# Shaping a minibinder for a polymerase nucleotidyl transferase domain

The target, a polymerase nucleotidyl transferase domain-containing protein from the Bacteroidota/Chlorobiota group: MPEAHPSSEDSPASSDREIQSIRSQLREALPRLREKYAIDRLYLHGSRVREEASPESDLDVLVDFQDTMAGREVSLLDFIALKQELEELLSMEVDLGERKALRGPAGEKIQEEAESI

The starting binder, 86 residues long: QQQDDDDDKIFDKIIKYIRDALKILRKKIRWFFANNGDDDDDDDDDDDDDDDDEELKRRIQRYVEEIYDLIEFALRLLRLRKERKR

Structure prediction before any mutation:
């Protein structure tokens, strides 16, 4: 029975490659997502940006929608569709939030750590 | 037998859709109440974020109605599937 090497699962280089792969996938998809969902910008935040994530952590994503939608309000269906498409693209659970809904000191900390795609 | 497997896959997708909707709503409510319930010592007199708070309240109420519609849609699909089998 082979023994697993415990030191390899917590390597910082492995975590960096994972987040860089996520960024690359999102960057490649962003033009399509912008057109399909009227996205202005996507951001990453949370434990994966702080390099504190476990492999099973959700990916924390923030979205800005384009203001040029002439007062169009983002529906729950739009959020679900975007969330599920991101999960399909990345093969991981995505915790999607709208950046402009952040409030208070906790919201300020999230915005400070958020990194644009 | 194949139809039962397909029905289970459709039901699982509906359940995930409802779960995702509830997660999104819960996040909006948490952010809204965590900030509005916490007393902020910043008594800025020029704070008229009341319009922003009212917009957030309306958006939360709209999401609740949309989740209710999603749940009713899912229940209707389940009833229709049951009636087709008999």
């Amino acid at each position: 029975m082979p023994e697993a090497h415990p030191s390899s699962e917590d390597s910082p280089a492995s975590s960096d490659r994972e987040i860089q792969s996520i960024r690359s996938q999102l960057r490649e998809a962003l033009p399509r997502l912008r057109e399909k969902y009227a996205i202005d910008r996507l951001y990453l935040h949370g434990s994966r940006v702080r390099e504190e994530a476990s492999p099973e952590s959700d990916l924390d994503v923030l979205v800005d929608f384009q203001d040029t939608m002439a007062g169009r309000e983002v529906s729950l269906l739009d959020f679900i569709a975007l969330k599920q498409e991101l999960e399909e693209l990345l093969s991981m659970e995505v915790d999607l939030g709208e950046r402009k809904a952040l409030r208070g000191p906790a919201g300020e900390k999230i915005q400070e750590e958020a990194e644009s795609i | 037998q194949q139809q039962d497997d397909d029905d289970d896959k459709i039901f699982d997708k509906i359940i995930k859709y409802i779960r995702d909707a509830l997660k999104i709503l819960r996040k909006k409510i948490r952010w809204f109440f965590a900030n509005n319930g916490d007393d902020d010592d910043d008594d800025d007199d020029d704070d008229d974020d009341d319009d922003d708070d009212e917009e957030l309240k309306r958006r939360i109420q709209r999401y609740v109605e949309e989740i209710y519609d999603l749940i009713e849609f899912a229940l209707r699909l389940l009833r229709l599937r049951k009636e087709r089998k008999r």

The site includes the target's helical residues Leu76, Leu77, Phe79, Ile80, Lys83, Gln84, Glu87 and Ala101, the strand from Asp95 to Glu98, and loop residues such as Val74, Ser75, Leu102 and Arg103. The starting binder has no reliable modelled placement on the target. Every structure and outcome here comes from computation, with nothing measured in an assay. All swaps are in the binder, and each candidate is built on the best design so far.

## 1. Positions 20, 27 and 56

Would I regret ordering aspartate 20 to tyrosine, lysine 27 to valine and leucine 56 to methionine? Probably, since predicted binding gets worse. The swaps trade charges on the first helix for uncharged bulk and put a more flexible side chain on the second. Neither design docks convincingly, so contacts cannot explain the drop.

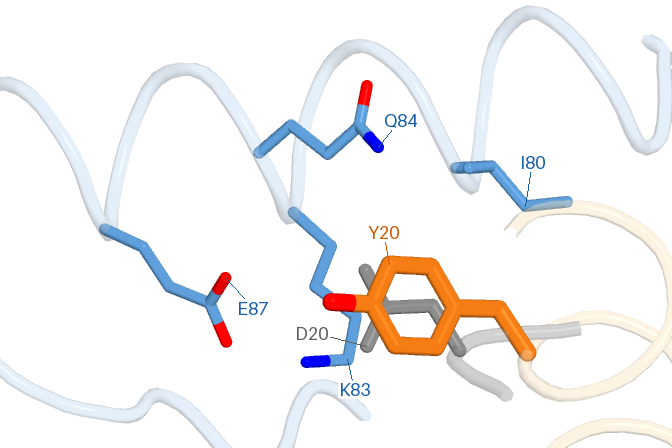
Aspartate 20 to tyrosine, with the old side chain gray, the new one orange, and the target's Ile80, Lys83, Gln84 and Glu87 blue. These views use one predicted model apiece and draw its polar contacts as dashes; only those that persist from model to model count as bonds in the text.

## 2. Positions 20, 21 and 66

Would a candidate with aspartate 20 to glutamate, alanine 21 to threonine and glutamate 66 to tyrosine be expected to bind less well? Yes, less well. Threonine's branched side chain generally suits a helix less than alanine does, but without a trustworthy complex no swap can be blamed.

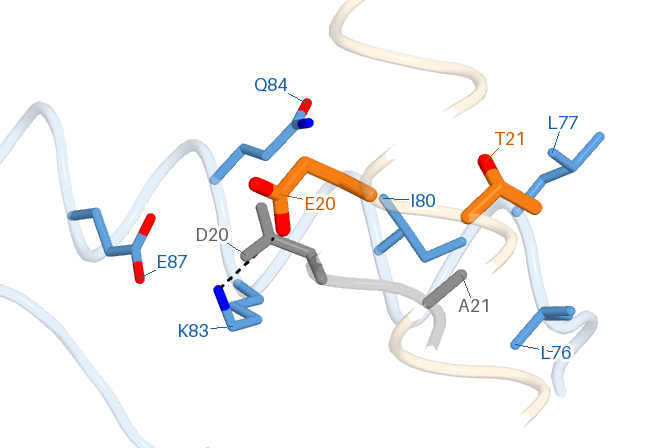
Aspartate 20 to glutamate and alanine 21 to threonine, with the target's Leu76, Leu77, Ile80, Lys83, Gln84 and Glu87.

## 3. Positions 17 and 62

Do tyrosine 17 to glutamine and arginine 62 to aspartate make the modelled binder stick better? No, predicted binding stays roughly where it was, and the starting design is kept. The placement remains uncertain. Both swaps may be harmless, or one may mask the other.

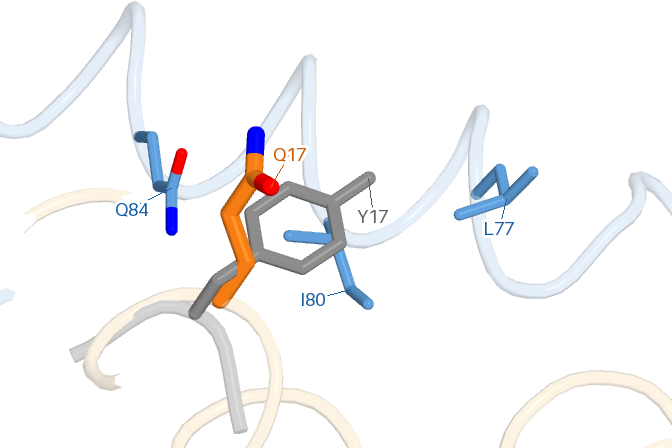
Tyrosine 17 to glutamine, with the target's Leu77, Ile80 and Gln84.

## 4. Positions 16 and 17

Are lysine 16 to glutamate and tyrosine 17 to lysine swaps I would regret? Probably, as computed binding worsens. A positive charge moves one step along the first helix and an acid takes its place, but there are still no dependable contacts to interpret.

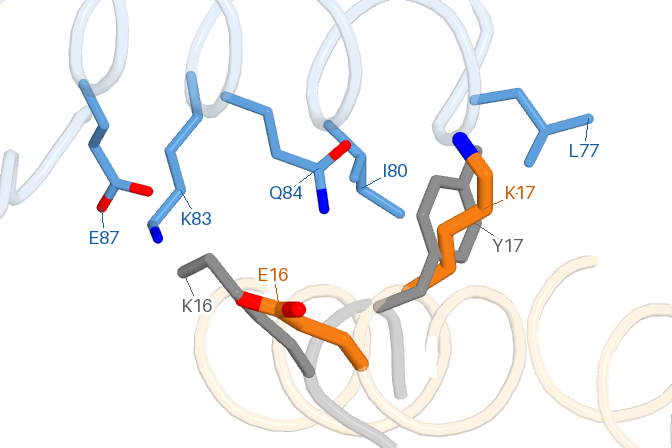
Lysine 16 to glutamate and tyrosine 17 to lysine, with the target's Leu77, Ile80, Lys83, Gln84 and Glu87.

## 5. Positions 16 and 62

Would lysine 16 to glutamine with arginine 62 to proline weaken predicted binding? Yes, it would. Proline lacks the backbone hydrogen that a helix needs and may disrupt the second helix, though no settled complex supports that inference.

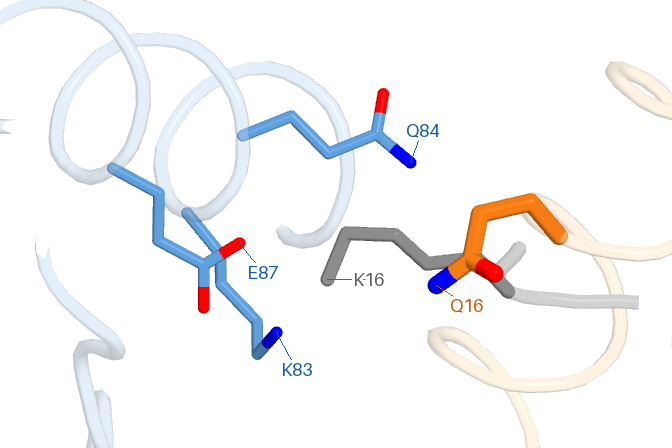
Lysine 16 to glutamine, with the target's Lys83, Gln84 and Glu87.

## 6. Positions 17 and 28

Do tyrosine 17 to glutamine and lysine 28 to tyrosine help the binder hold on in the model? Yes, predicted binding improves greatly, and both swaps are carried forward.

The binder now has a defined placement. Its Tyr28 rests against the target's Phe79, Glu98 and Ala101 and hydrogen-bonds to Glu98. Tyrosine seems suited to this mixed patch, offering a ring for the nonpolar surface and a hydroxyl for the acid. The binder's Gln17 only grazes the target's Leu77 and Ile80. That makes Tyr28 the likelier contributor, but neither swap is tested alone.

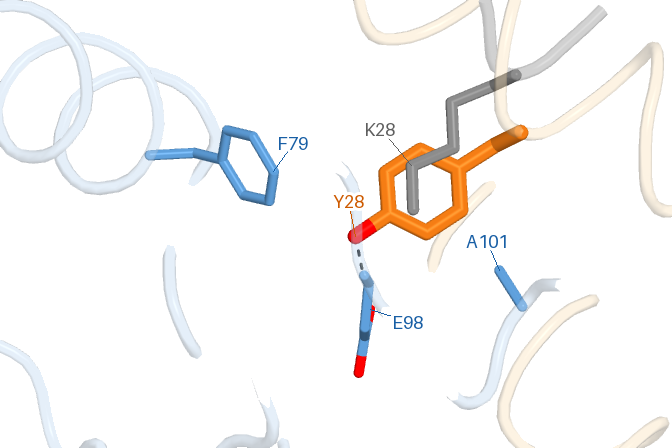
Lysine 28 to tyrosine, with the target's Phe79, Glu98 and Ala101.

## 7. Positions 24, 28 and 67

Would I regret isoleucine 24 to leucine, tyrosine 28 to tryptophan and isoleucine 67 to methionine? Probably, because predicted binding falls.

The binder's Ile24 reaches the target's Leu76, Phe79 and Ile80, whereas leucine keeps only Phe79. Tryptophan at 28 loses the target's Ala101 and the hydrogen bond to Glu98. The binder's Met67 still meets Leu76, and its Ala21 gains Ile80. Shape appears to matter here, beyond being hydrophobic.

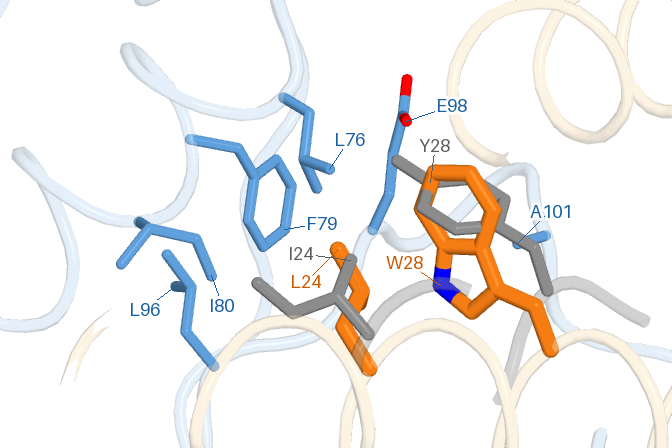
Isoleucine 24 to leucine and tyrosine 28 to tryptophan, with the target's Leu76, Phe79, Ile80, Leu96, Glu98 and Ala101.

## 8. Positions 17, 63 and 66

Would glutamine 17 to methionine, tyrosine 63 to aspartate and glutamate 66 to glutamine give a weaker predicted binder? Yes, far weaker.

The binder's Tyr63 and Glu66 lie against the target's Ser75 and Leu76, hydrogen-bonding to the backbone of Val74 and Leu76 respectively. Their replacements keep only the Leu76 packing, and Met17 stays peripheral. The binder shifts, and its Tyr28 loses Phe79 and the bond to Glu98. A new salt bridge from its Asp20 to the target's Lys83 evidently cannot compensate.

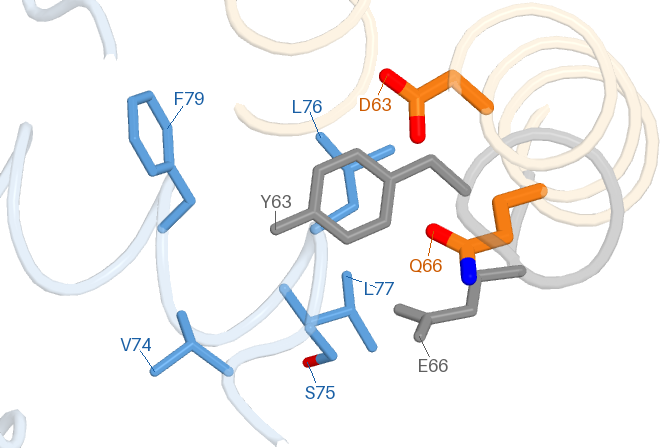
Tyrosine 63 to aspartate and glutamate 66 to glutamine, with the target's Val74, Ser75, Leu76, Leu77 and Phe79.

## 9. Positions 62 and 70

Do arginine 62 to lysine and leucine 70 to histidine tighten predicted binding? No, they make it worse.

The binder's Arg62 hydrogen-bonds to the target's backbone at Arg72 and Val74. Lysine keeps the Val74 bond and forms a salt bridge with Glu73, but loses Arg72. The binder's Arg59 also releases the target's Gly71 backbone. Those losses may outweigh His70's fuller contact with the target's Leu77.

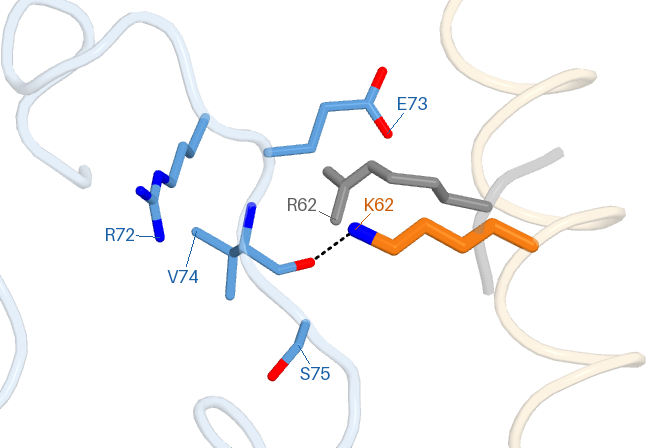
Arginine 62 to lysine, with the target's Arg72, Glu73, Val74 and Ser75.

## 10. Positions 63 and 70

Would ordering tyrosine 63 to glutamine with leucine 70 to glutamate be cause for regret? Probably, as predicted binding is far worse and the placement becomes unreliable. The swaps remove the ring beside the target's Ser75 and Leu76 and introduce a charge near its nonpolar Leu77. Either could be responsible.

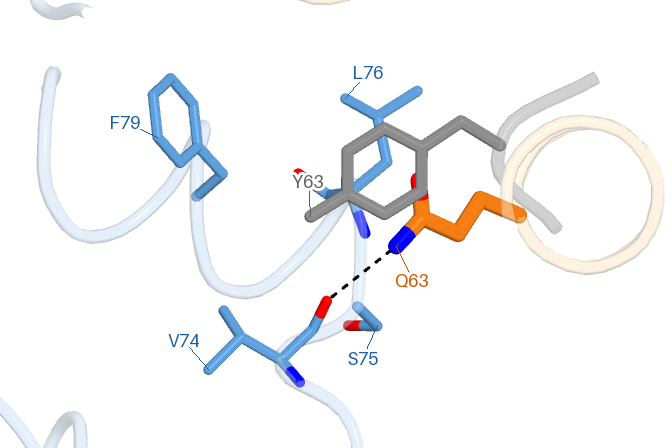
Tyrosine 63 to glutamine, with the target's Val74, Ser75, Leu76 and Phe79.

## 11. Positions 59 and 66

Would arginine 59 to glutamine with glutamate 66 to methionine be expected to bind less well? Yes, much less well, with no credible docking. Glutamine cannot reproduce the salt bridge from the binder's Arg59 to the target's Glu98. Methionine is a poor substitute for Glu66 as a hydrogen-bond partner for the target's Leu76 backbone.

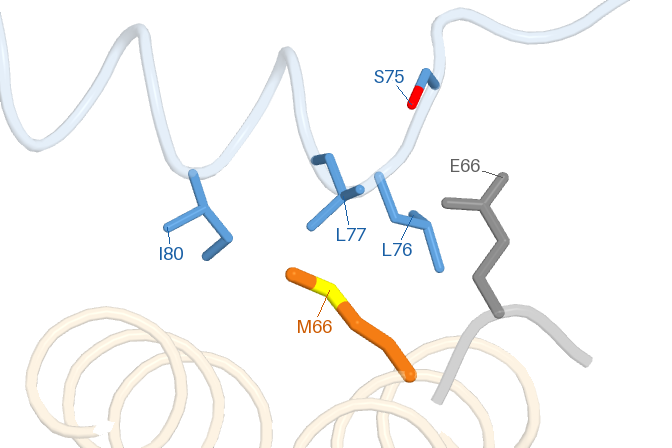
Glutamate 66 to methionine, with the target's Ser75, Leu76, Leu77 and Ile80.

## 12. Positions 24, 56 and 66

Do isoleucine 24 to tyrosine, leucine 56 to phenylalanine and glutamate 66 to phenylalanine improve the modelled grip? No, predicted binding drops sharply and the binder's position is uncertain. Rings may crowd the spots where its Ile24 meets the target's Leu76, Phe79 and Ile80 and its Leu56 meets Ala101. Phenylalanine at 66 also lacks a hydrogen-bonding group.

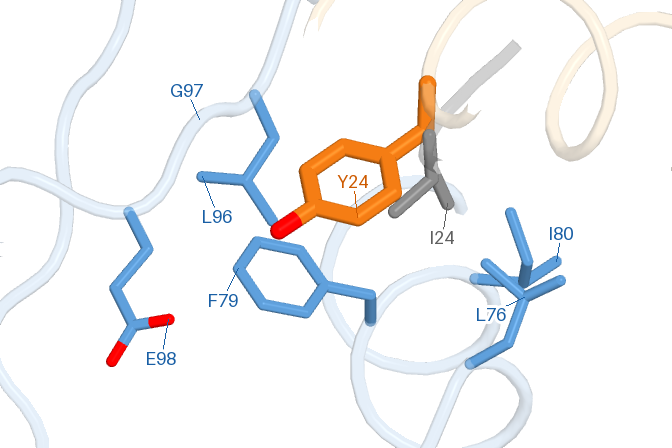
Isoleucine 24 to tyrosine, with the target's Leu76, Phe79, Ile80, Leu96, Gly97 and Glu98.

## 13. Positions 59 and 70

Would I regret arginine 59 to phenylalanine and leucine 70 to arginine? Probably, since computed binding is far worse and no dependable complex forms. The binder loses a positive partner for the target's Glu98 and gains a charge beside its Leu77. As in candidate 11, removing the charge at 59 accompanies a large loss without being isolated.

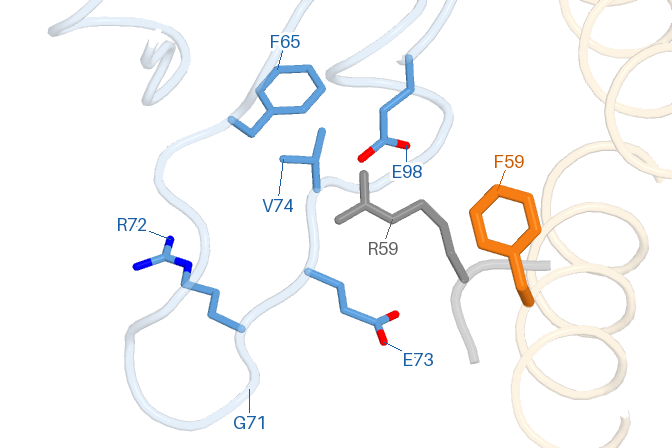
Arginine 59 to phenylalanine, with the target's Phe65, Gly71, Arg72, Glu73, Val74 and Glu98.

## 14. Positions 17, 21 and 66

Would glutamine 17 to asparagine, alanine 21 to valine and glutamate 66 to arginine lower predicted affinity? Yes, steeply, leaving the placement unresolved. The binder's Glu66 sits where the target's helix begins at Leu76. Helix starts expose backbone NH groups that favor an acid, so arginine is probably mismatched. Valine may also crowd the target's Leu76.

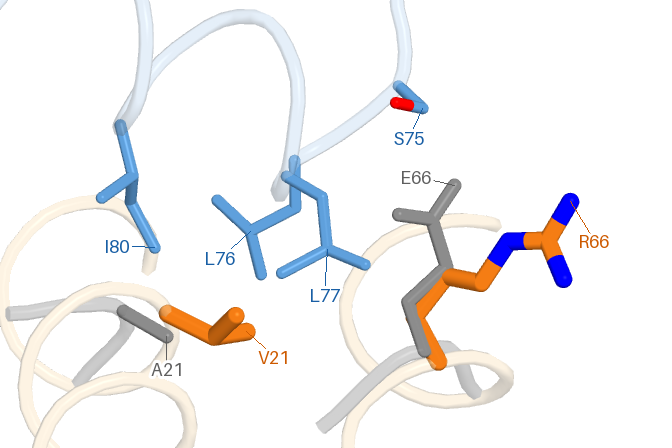
Glutamate 66 to arginine and alanine 21 to valine, laid onto the earlier design's pose, with the target's Ser75, Leu76, Leu77 and Ile80.

## 15. Positions 63 and 66

Do tyrosine 63 to serine and glutamate 66 to isoleucine make the modelled binder stick better? No, predicted binding is far worse.

The binder's Ser63 only brushes the target's Leu76, while its Ile66 contacts Leu76 and Leu77. The backbone hydrogen bonds from both positions vanish, and its Tyr28 loses Phe79 and Glu98, despite a new bridge from its Lys16 to the target's Glu87. As in candidate 8, the original pair seems to help seat the other helix too.

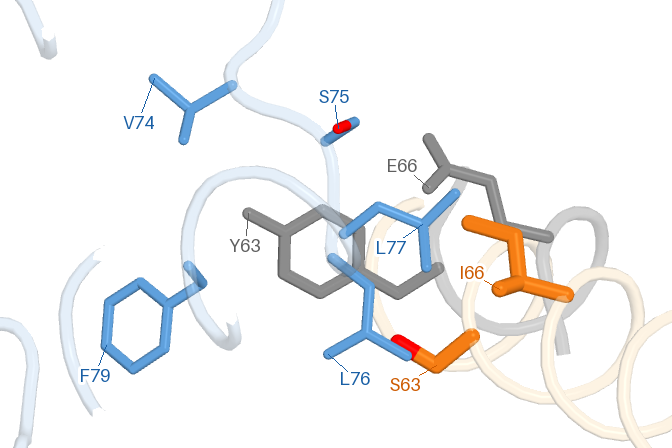
Tyrosine 63 to serine and glutamate 66 to isoleucine, with the target's Val74, Ser75, Leu76, Leu77 and Phe79.

## 16. Positions 31, 36 and 53

Would I regret tryptophan 31 to asparagine, asparagine 36 to methionine and aspartate 53 to asparagine? No, predicted binding improves, and all three are carried forward.

The binder's Trp31 spreads over the target's Ala101 to Arg103, plus Ala106, Gly107 and Ile110. Asparagine keeps the first stretch and adds hydrogen bonds to the Ala101 and Arg103 backbone, which may suit this loop edge. The binder's Met36 has no lasting contact, and Asn53 gives up the salt bridge to the target's Arg103.

Elsewhere, the binder's Lys16 pairs with the target's Glu87 while nearing the like-charged Lys83, and backbone bonds to the target's Gly71, Arg72 and Leu96 disappear. This mixed exchange does not clearly explain the gain.

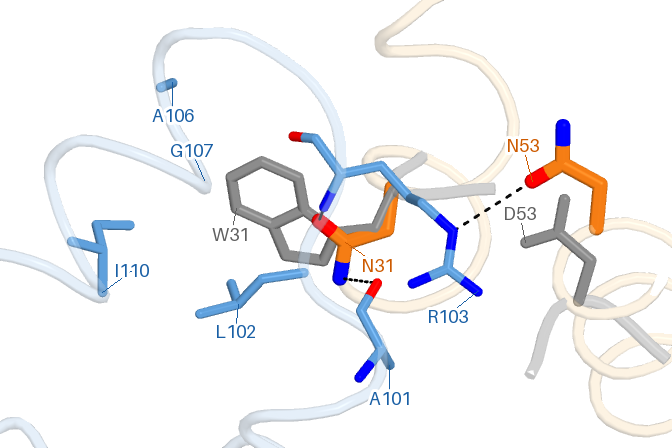
Tryptophan 31 to asparagine and aspartate 53 to asparagine, with the target's Ala101, Leu102, Arg103, Ala106, Gly107 and Ile110.

## 17. Positions 16, 21 and 59

Would lysine 16 to arginine, alanine 21 to glycine and arginine 59 to lysine be expected to bind less well? No, the prediction is better, and this becomes the best design so far.

The binder's Lys59 preserves the salt bridge to the target's Glu98. Its Arg16 only skims Gln84, shedding both the Glu87 bridge and the unfavorable approach to Lys83. Its Gly21 has less contact with Leu76 and Ile80, and its Asn31 loses Arg103. Relieved repulsion might help, but these mostly reduced contacts leave the cause unclear.

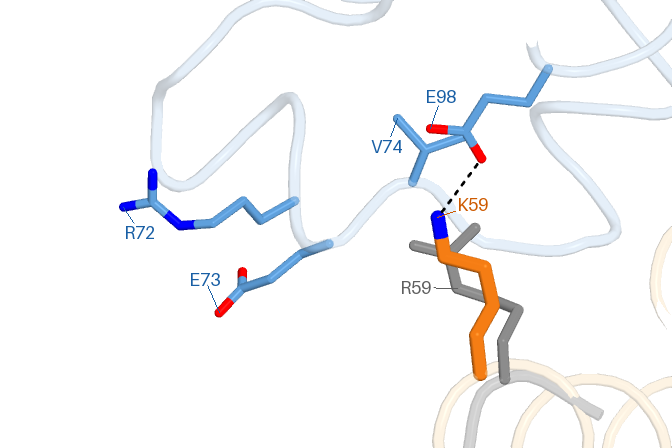
Arginine 59 to lysine, with the target's Arg72, Glu73, Val74 and Glu98.

## 18. Positions 27, 30 and 44

Do lysine 27 to histidine, arginine 30 to lysine and aspartate 44 to glycine strengthen predicted binding? No, it stays about the same, and the swaps are not kept.

The binder's Lys27 bridges to the target's Asp95 and lies along Leu96 and Gly97. Histidine instead meets Gly97 and Glu98, hydrogen-bonding to the latter's backbone, while the binder's Asn31 regains Arg103. These exchanges may balance. Positions 30 and 44 make no persistent target contact before or after.

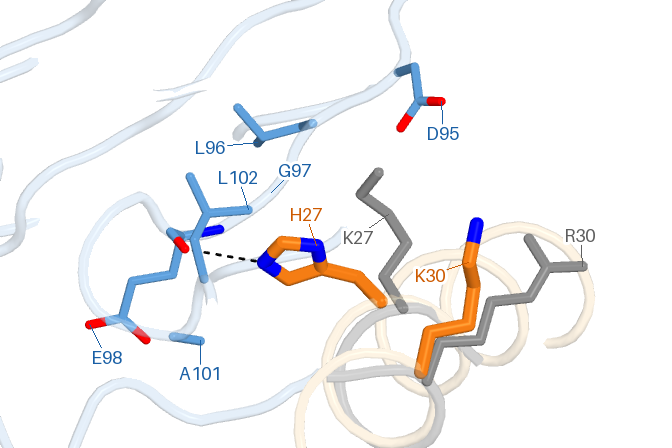
Lysine 27 to histidine and arginine 30 to lysine, with the target's Asp95, Leu96, Gly97, Glu98, Ala101 and Leu102.

## What this target wants from a binder

Candidate 17 is the best overall, with a confidently modelled interface and far better predicted binding than the start. It carries Arg16, Gln17, Gly21, Tyr28, Asn31, Met36, Asn53 and Lys59.

Its sequence: QQQDDDDDKIFDKIIRQIRDGLKILRKYIRNFFANMGDDDDDDDDDDDDDDDNEELKRKIQRYVEEIYDLIEFALRLLRLRKERKR

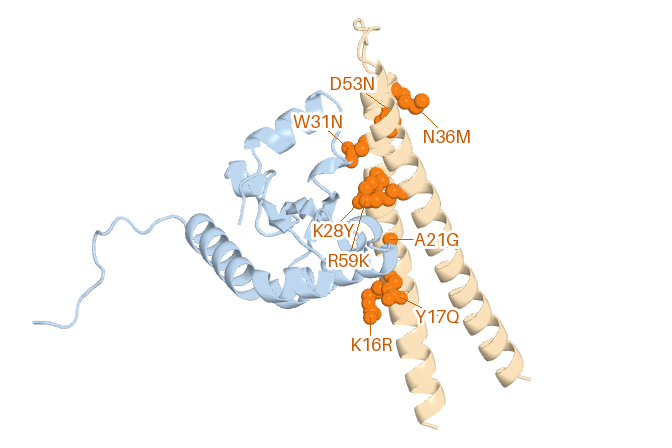
The whole final complex, with the target pale blue, the binder pale orange, and side chains that differ from the start as orange spheres.

The predictions favor a nonpolar center on the target's Leu76, Phe79 and Ile80, covered by the binder's Ile24 and Ile67. Beside it, they favor a ring with a hydroxyl at binder position 28, bridging the target's Phe79 and Glu98.

On the second helix, they favor Tyr63, Glu66 and Arg62 for hydrogen bonds to the target's backbone at Val74, Leu76 and Leu77. Position 59 appears to need a positive charge for the target's Glu98, and either arginine or lysine serves.

The rim seems more adaptable. The binder's Asp20 pairs with the target's Lys83, position 27 accepts lysine or histidine along the target's strand, and a small polar residue at 31 fits beside the target's Ala101 and Leu102.

Because the swaps come in groups, each preference is an inference. The predictions discourage replacing Tyr63 or Glu66, neutralizing position 59, reshaping the side chains at 24 and 28, and placing a charge at 70 beside the target's Leu77.